# Designing a minibinder against CyaY

The target is the iron-sulfur cluster assembly protein CyaY from Sutterellaceae.

Target sequence: MTETEFIELAESTLQRIQSAVEAVDDDLDVDRQGNVLTIEFDDGFQIVINSQTPTQQLWLASVKGGHHYERNAGEWLDTCTRRSIFKDLSSLLTQKLGRAVELIA

Starting binder sequence: SEEEERRKYYVLMIILIGPGGKLTVEEKEVTFSMLERVVEEVKRLARSGDNMGVDVMASSRELLERLRERLRREGIEVQ

Predicted starting complex, target first:
Amino acid sequence: MTETEFIELAESTLQRIQSAVEAVDDDLDVDRQGNVLTIEFDDGFQIVINSQTPTQQLWLASVKGGHHYERNAGEWLDTCTRRSIFKDLSSLLTQKLGRAVELIA
Amino acid sequence: SEEEERRKYYVLMIILIGPGGKLTVEEKEVTFSMLERVVEEVKRLARSGDNMGVDVMASSRELLERLRERLRREGIEVQ
Repeated sequence: MTETEFIELAESTLQRIQSAVEAVDDDLDVDRQGNVLTIEFDDGFQIVINSQTPTQQLWLASVKGGHHYERNAGEWLDTCTRRSIFKDLSSLLTQKLGRAVELIA
Repeated sequence: SEEEERRKYYVLMIILIGPGGKLTVEEKEVTFSMLERVVEEVKRLARSGDNMGVDVMASSRELLERLRERLRREGIEVQ
């Protein structure tokens, strides 16, 4: 994938994540600054997602740990667990909100 | 080569963990030769402000493993 293709894909993906998360709960604060997306819960818990052009990955960080996602066959998959970033986010949101959440791209 | 690999720049994210799980992220480009300087920087940041912990992410698994080992020897627990 070219650098330009990655940047456009990463920006599109961050926008889709932002829209999907905002649709889940009005109390979630979702902020986008360039290639960095921050999700803040009402208790101050944060999830930070950014794009990393040198590795062509998305990186996710929270107090629960860090994850690297690579593009594979139309999905962003964790390089270790092979779970999609949308599935991982759905699990985190379900845990934090205490109700079932399934993000749809 | 092994020497060329050690002079190559890698992405490092230092993740400072504050109260409630608030994060401050610092990103830098580092080489293996900067390892001890990075250890000292992480120690300084971990002790600053109201930080309650620190984590690190890197684009090189070897760099990350060495950094985690050095931080552990300095008494800093990282994931």

All structures and binding outcomes described here are computed predictions, and none comes from an experiment.

## The binder's strands and the target's sheet

Trial 1 is E27→Q, and the modelled interface deteriorates. In the binder's second strand, both the acid and the amide hydrogen-bond to target Q52. Elsewhere, binder G21 loses its backbone hydrogen bond to target Q46, and binder L23 loses contact with target A61. Those losses may explain the result, and the starting design remains the parent.

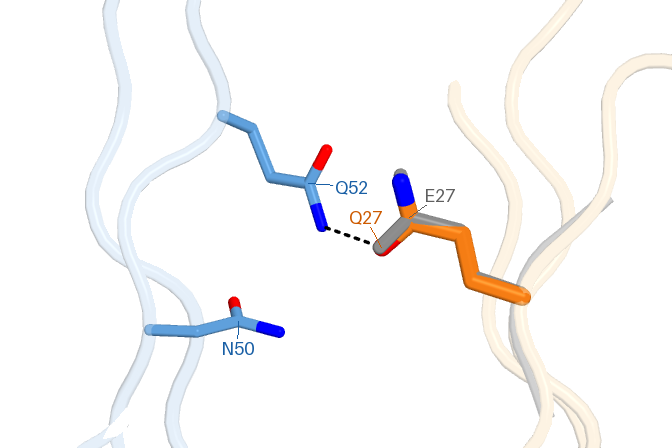
E27→Q with target N50 and Q52; in the close-ups, the old side chain is gray, the new one orange and target residues blue. Only one of the repeated predictions is pictured each time, with dashes for its possible hydrogen bonds; some don't hold up in repeat predictions, and the text doesn't count them.

In trial 2, M13→V is predicted to diminish binding sharply. The parent's methionine extends from the first strand to lie against target W59, whereas the variant cannot be placed reliably on the target. Short, branched valine probably lacks the reach to cover the tryptophan ring.

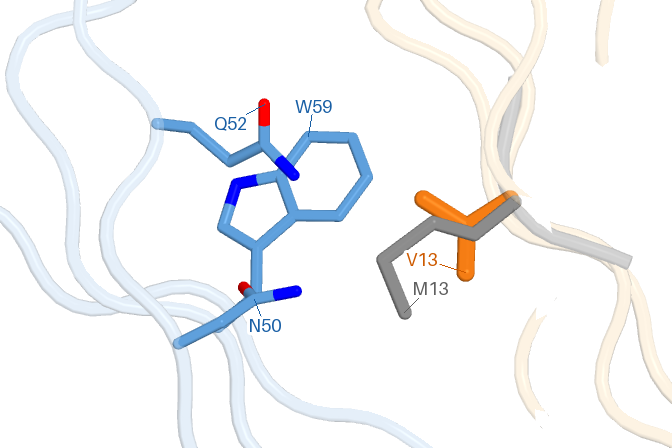
M13→V, laid onto the parent's pose, with target N50, Q52 and W59.

Trial 3 introduces K22→R, which is expected to help. Lysine in the second strand rests against target Q46, while arginine forms a salt bridge with target E40, plausibly thanks to its longer reach and broad charged tip. Binder Q79 also gains a hydrogen bond to the backbone of target G65. This variant becomes the parent.

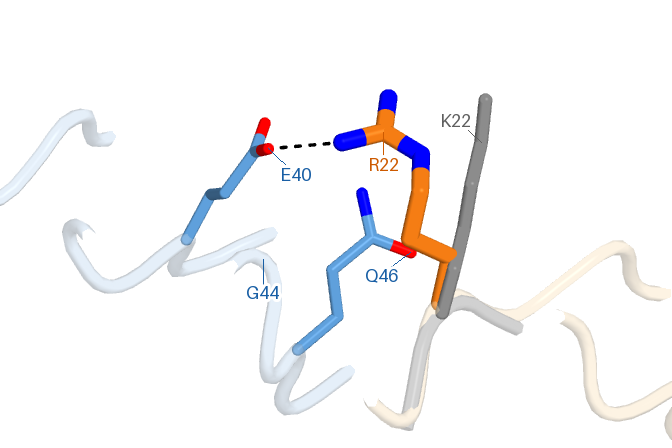
K22→R with target E40, G44 and Q46.

With D55→S + A58→Q in trial 4, the binder is far less likely to bind, by the model. Both positions lie in its third strand, where D55 only grazes target G65 and A58 grazes target W59 and H68. The variant has no dependable placement, and such faint contacts do not explain why, or which mutation is responsible.

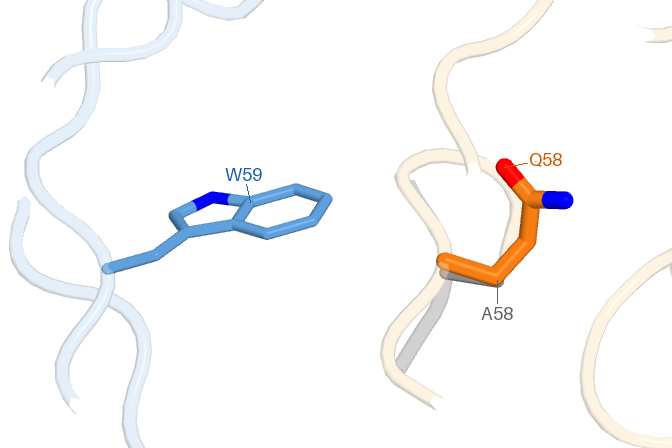
A58→Q with target W59.

Trial 5, G21→P, is predicted to impair binding severely. The glycine begins the second strand and hydrogen-bonds to target Q46, backbone to backbone. With proline, the model settles on no convincing complex. Proline restricts backbone angles and has no amide hydrogen, either of which could disrupt this pairing.

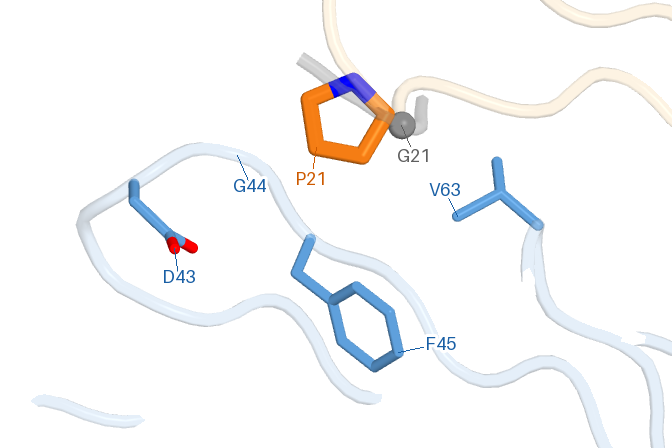
G21→P with target D43, G44, F45 and V63.

## The patch around target P54

Trial 6 combines V11→P + E27→Q, and the modelled interface improves. Valine in the first strand contacts target P54 and W59; proline keeps both and adds T55, its compact ring apparently suiting this patch. Binder position 27 still hydrogen-bonds to target Q52. Since E27→Q alone was unfavorable in an earlier parent, proline is the likelier source of the gain, but it is never tested alone. Both mutations are carried forward.

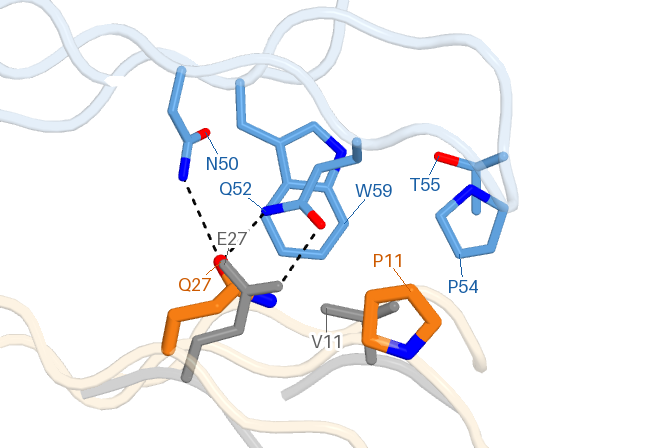
V11→P + E27→Q with target N50, Q52, P54, T55 and W59.

In trial 7, E29→L leaves predicted binding essentially unchanged. Glutamate and leucine alike merely brush target P54 from the second strand, so their chemistry seems to matter little here. The parent keeps E29.

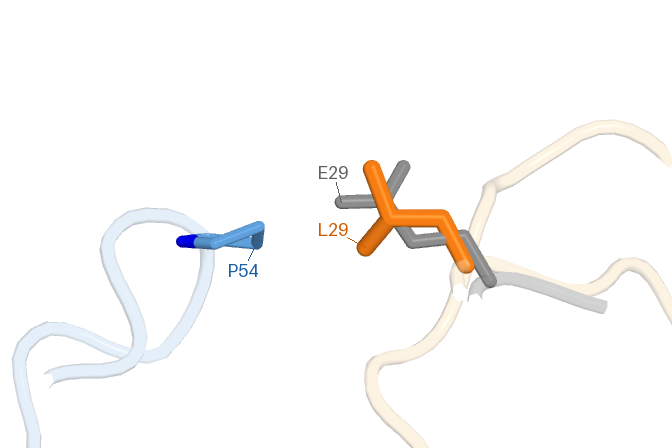
E29→L with target P54.

P11→A + L12→Y, in trial 8, is expected to hurt considerably. Alanine retains the contact with target W59 but gives up those that proline makes with P54 and T55. Tyrosine, like the leucine before it, hardly reaches target W59, and binder S59 loses its contact with that ring. Reduced coverage of the patch is a plausible cause, although the tyrosine may contribute too.

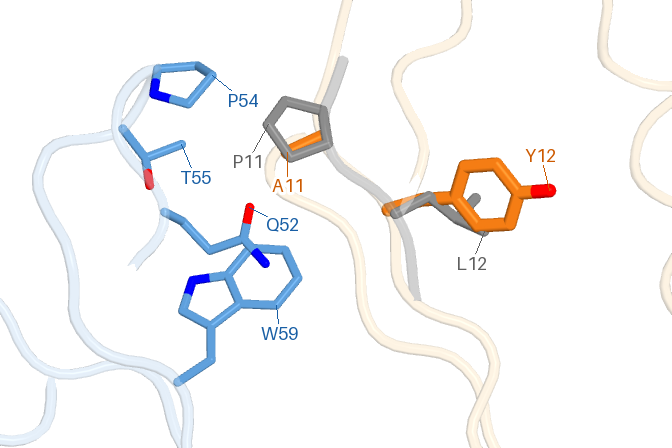
P11→A + L12→Y with target Q52, P54, T55 and W59.

## Target V63 and the neighboring strand edge

Trial 9 pairs I17→V + R22→L, and the modelled interface deteriorates markedly. Isoleucine in the first strand sits against target V63, which the shorter valine scarcely reaches. In this parent's model, R22 only skims target G44 and Q46, without the earlier salt bridge, and leucine skims Q46 alone. Binder G21 also loses its backbone bond to target Q46, and binder L23 its contact with target A61. The whole region appears to loosen, but the effects of the two mutations cannot be separated.

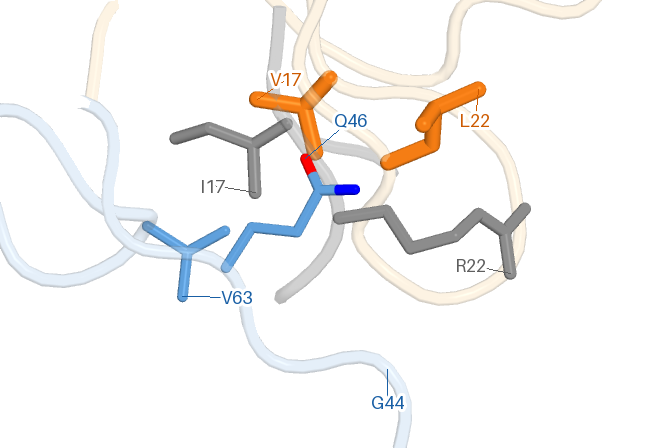
I17→V + R22→L with target G44, Q46 and V63.

Trial 10, I17→K, is predicted to boost binding. Lysine preserves isoleucine's contact with target V63 and adds a hydrogen bond to that residue's backbone. It probably suits the site because its hydrocarbon stem can lie along the valine while its amino group reaches a carbonyl. Nearby, binder L23 trades contact with target V48 for V63. This variant is the new parent.

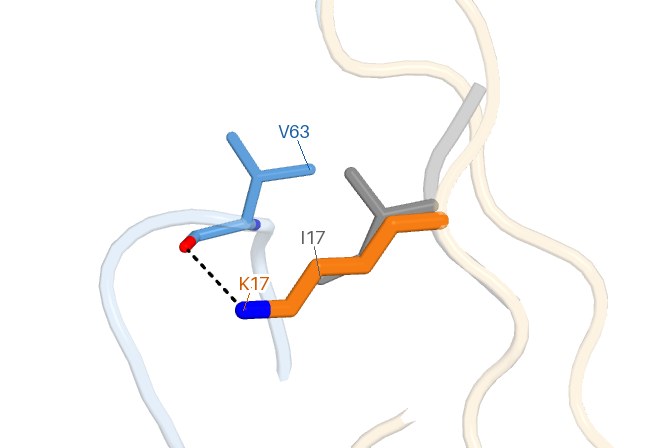
I17→K with target V63.

G21→K makes the design of trial 11 much less likely to bind, by the model. Lysine forms a salt bridge with target D43 and contacts F45 and V63, while binder I15 gains contact with target A61. However, the lysine lies near the like charge of target K96, and the backbone bonds from binder positions 20 and 21 to target F45 and Q46 disappear. Together with the proline result, this suggests that glycine permits a close backbone pairing worth more than added side-chain contacts.

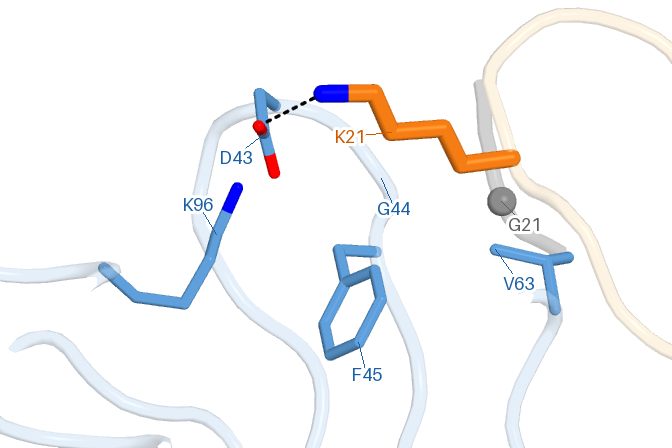
G21→K with target D43, G44, F45, V63 and K96.

In trial 12, K17→L + L23→S is predicted to diminish binding greatly. In the parent, K17 engages target V63, and L23 makes a backbone hydrogen bond with target Q46 while nestling against A61, S62 and V63. The variant yields no trustworthy bound structure. Leucine cannot supply lysine's hydrogen bond and serine offers little nonpolar surface, so either change could be responsible.

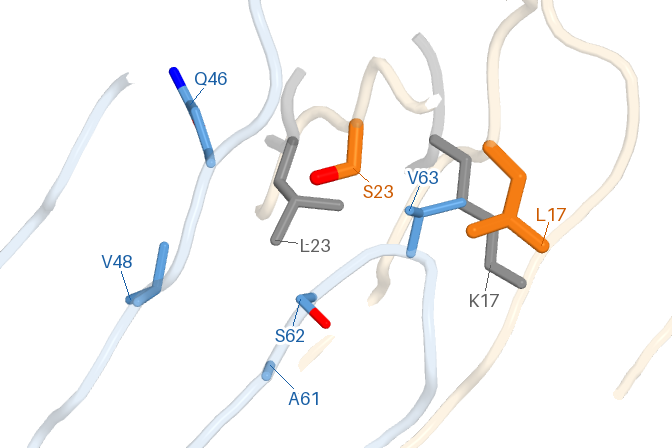
K17→L + L23→S with target Q46, V48, A61, S62 and V63.

Trial 13 brings I15→F + K17→Y, which is expected to hurt badly. The parent's I15 lightly touches target A61, and K17 hydrogen-bonds to the backbone of target V63. With aromatic rings at both first-strand positions, the model cannot place the binder with confidence. Crowding is one possibility and loss of the lysine's bond is another.

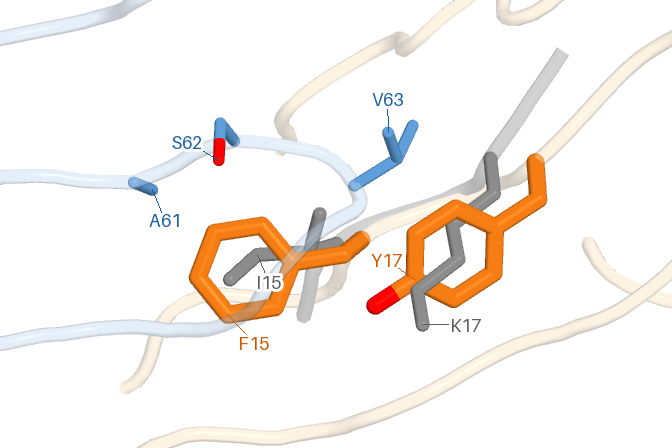
I15→F + K17→Y with target A61, S62 and V63.

## The binder's loop and first strand

For G20→F in trial 14, the prediction is about level with the parent. Both residues at this loop position make the same backbone hydrogen bond to target F45, and the ring adds no clear contact. The position seems to work through its main chain, and glycine is retained.

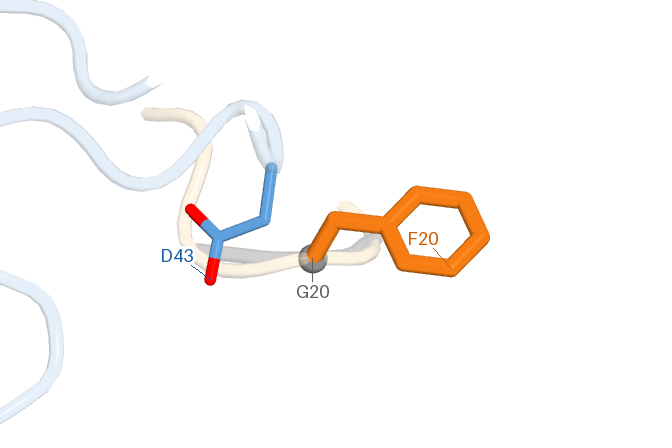
G20→F with target D43.

Trial 15 is M13→E, and the modelled interface deteriorates steeply. Glutamate still touches target W59 and gains hydrogen bonds to N50 and Q52, but binder Q27 loses its own bonds to those same residues. Binder I15 gains contact with target A61. The acid apparently just displaces an existing partner while putting a charge beside the tryptophan. Given the valine result as well, this site seems to need both length and nonpolar character.

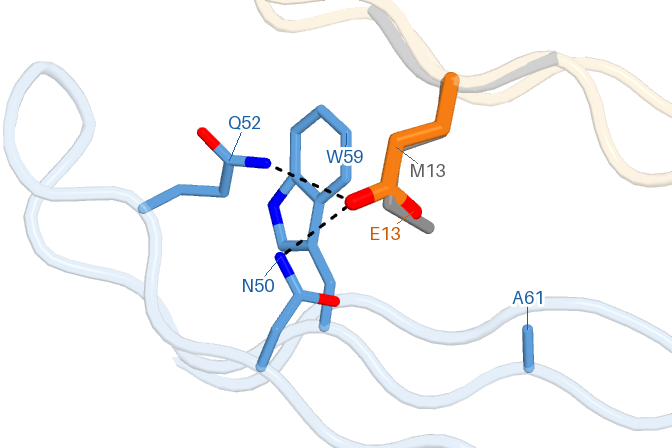
M13→E with target N50, Q52, W59 and A61.

In trial 16, K17→E is predicted to impair binding substantially. Glutamate keeps contact with target V63 but lacks the hydrogen bond to its backbone, as expected for a carboxylate that cannot donate to a carbonyl. Binder L23 also loses contact with target V63, though binder I15 gains contact with target A61. Charge reversal may add to the cost, and the parent keeps K17.

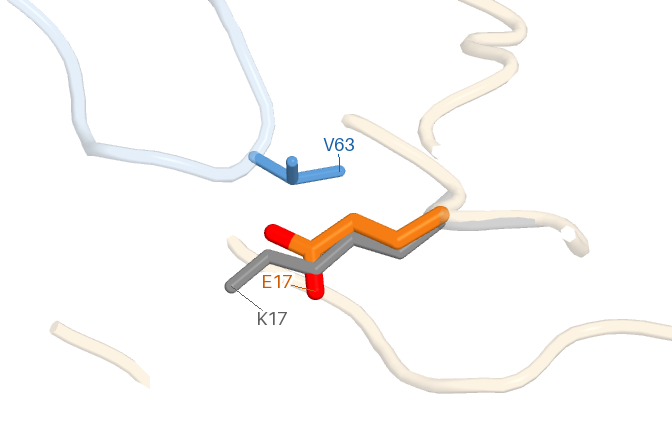
K17→E with target V63.

## What CyaY wants from a binder

The best design is the one from trial 10. It carries V11→P + I17→K + K22→R + E27→Q, has a confidently modelled interface, and is predicted to bind far better than the starting design.

Final binder sequence: SEEEERRKYYPLMIILKGPGGRLTVEQKEVTFSMLERVVEEVKRLARSGDNMGVDVMASSRELLERLRERLRREGIEVQ

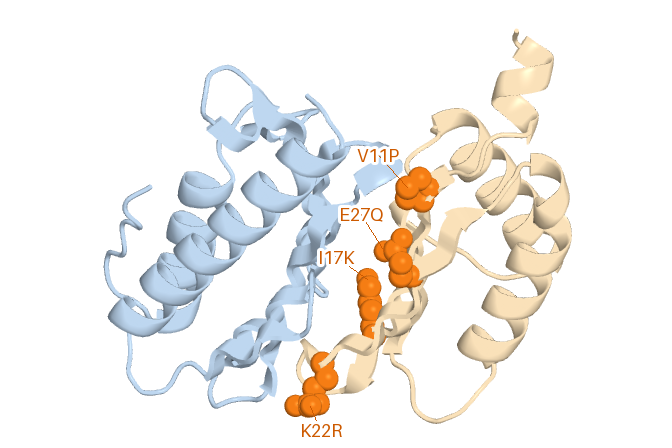
The final complex, with the target pale blue, the binder pale orange and side chains that differ from the start as orange spheres.

The predictions favor backbone pairing with target F45 and Q46, supplied by binder positions 20, 21 and 23. Position 20 tolerates phenylalanine, but position 21 does best with glycine.

They also favor nonpolar cover for target W59. Binder M13 provides a long, flexible side chain, while binder P11 extends the contact to target P54 and T55. Binder M57, never varied, spans target W59 and G66 through H68, with binder S59 also against the tryptophan. Alongside, binder L23 covers target A61 through V63, and binder V25 meets target V48.

The preferred polar side chains are long hydrogen-bond donors: lysine at binder position 17 for the backbone of target V63, and arginine at 22 for target E40, although that salt bridge is not present in every model. Binder Q27 bonds to target N50 and Q52, but is favored only in the design that also gained P11.

By these predictions, a binder should avoid proline or lysine at 21, valine or glutamate at 13, and glutamate at 17. Smaller side chains at 11 and 23 and aromatics at 15 and 17 are also suspect, though they were tried only in paired mutations. New contacts are not expected to pay when they cost the backbone pairing or displace existing hydrogen bonds.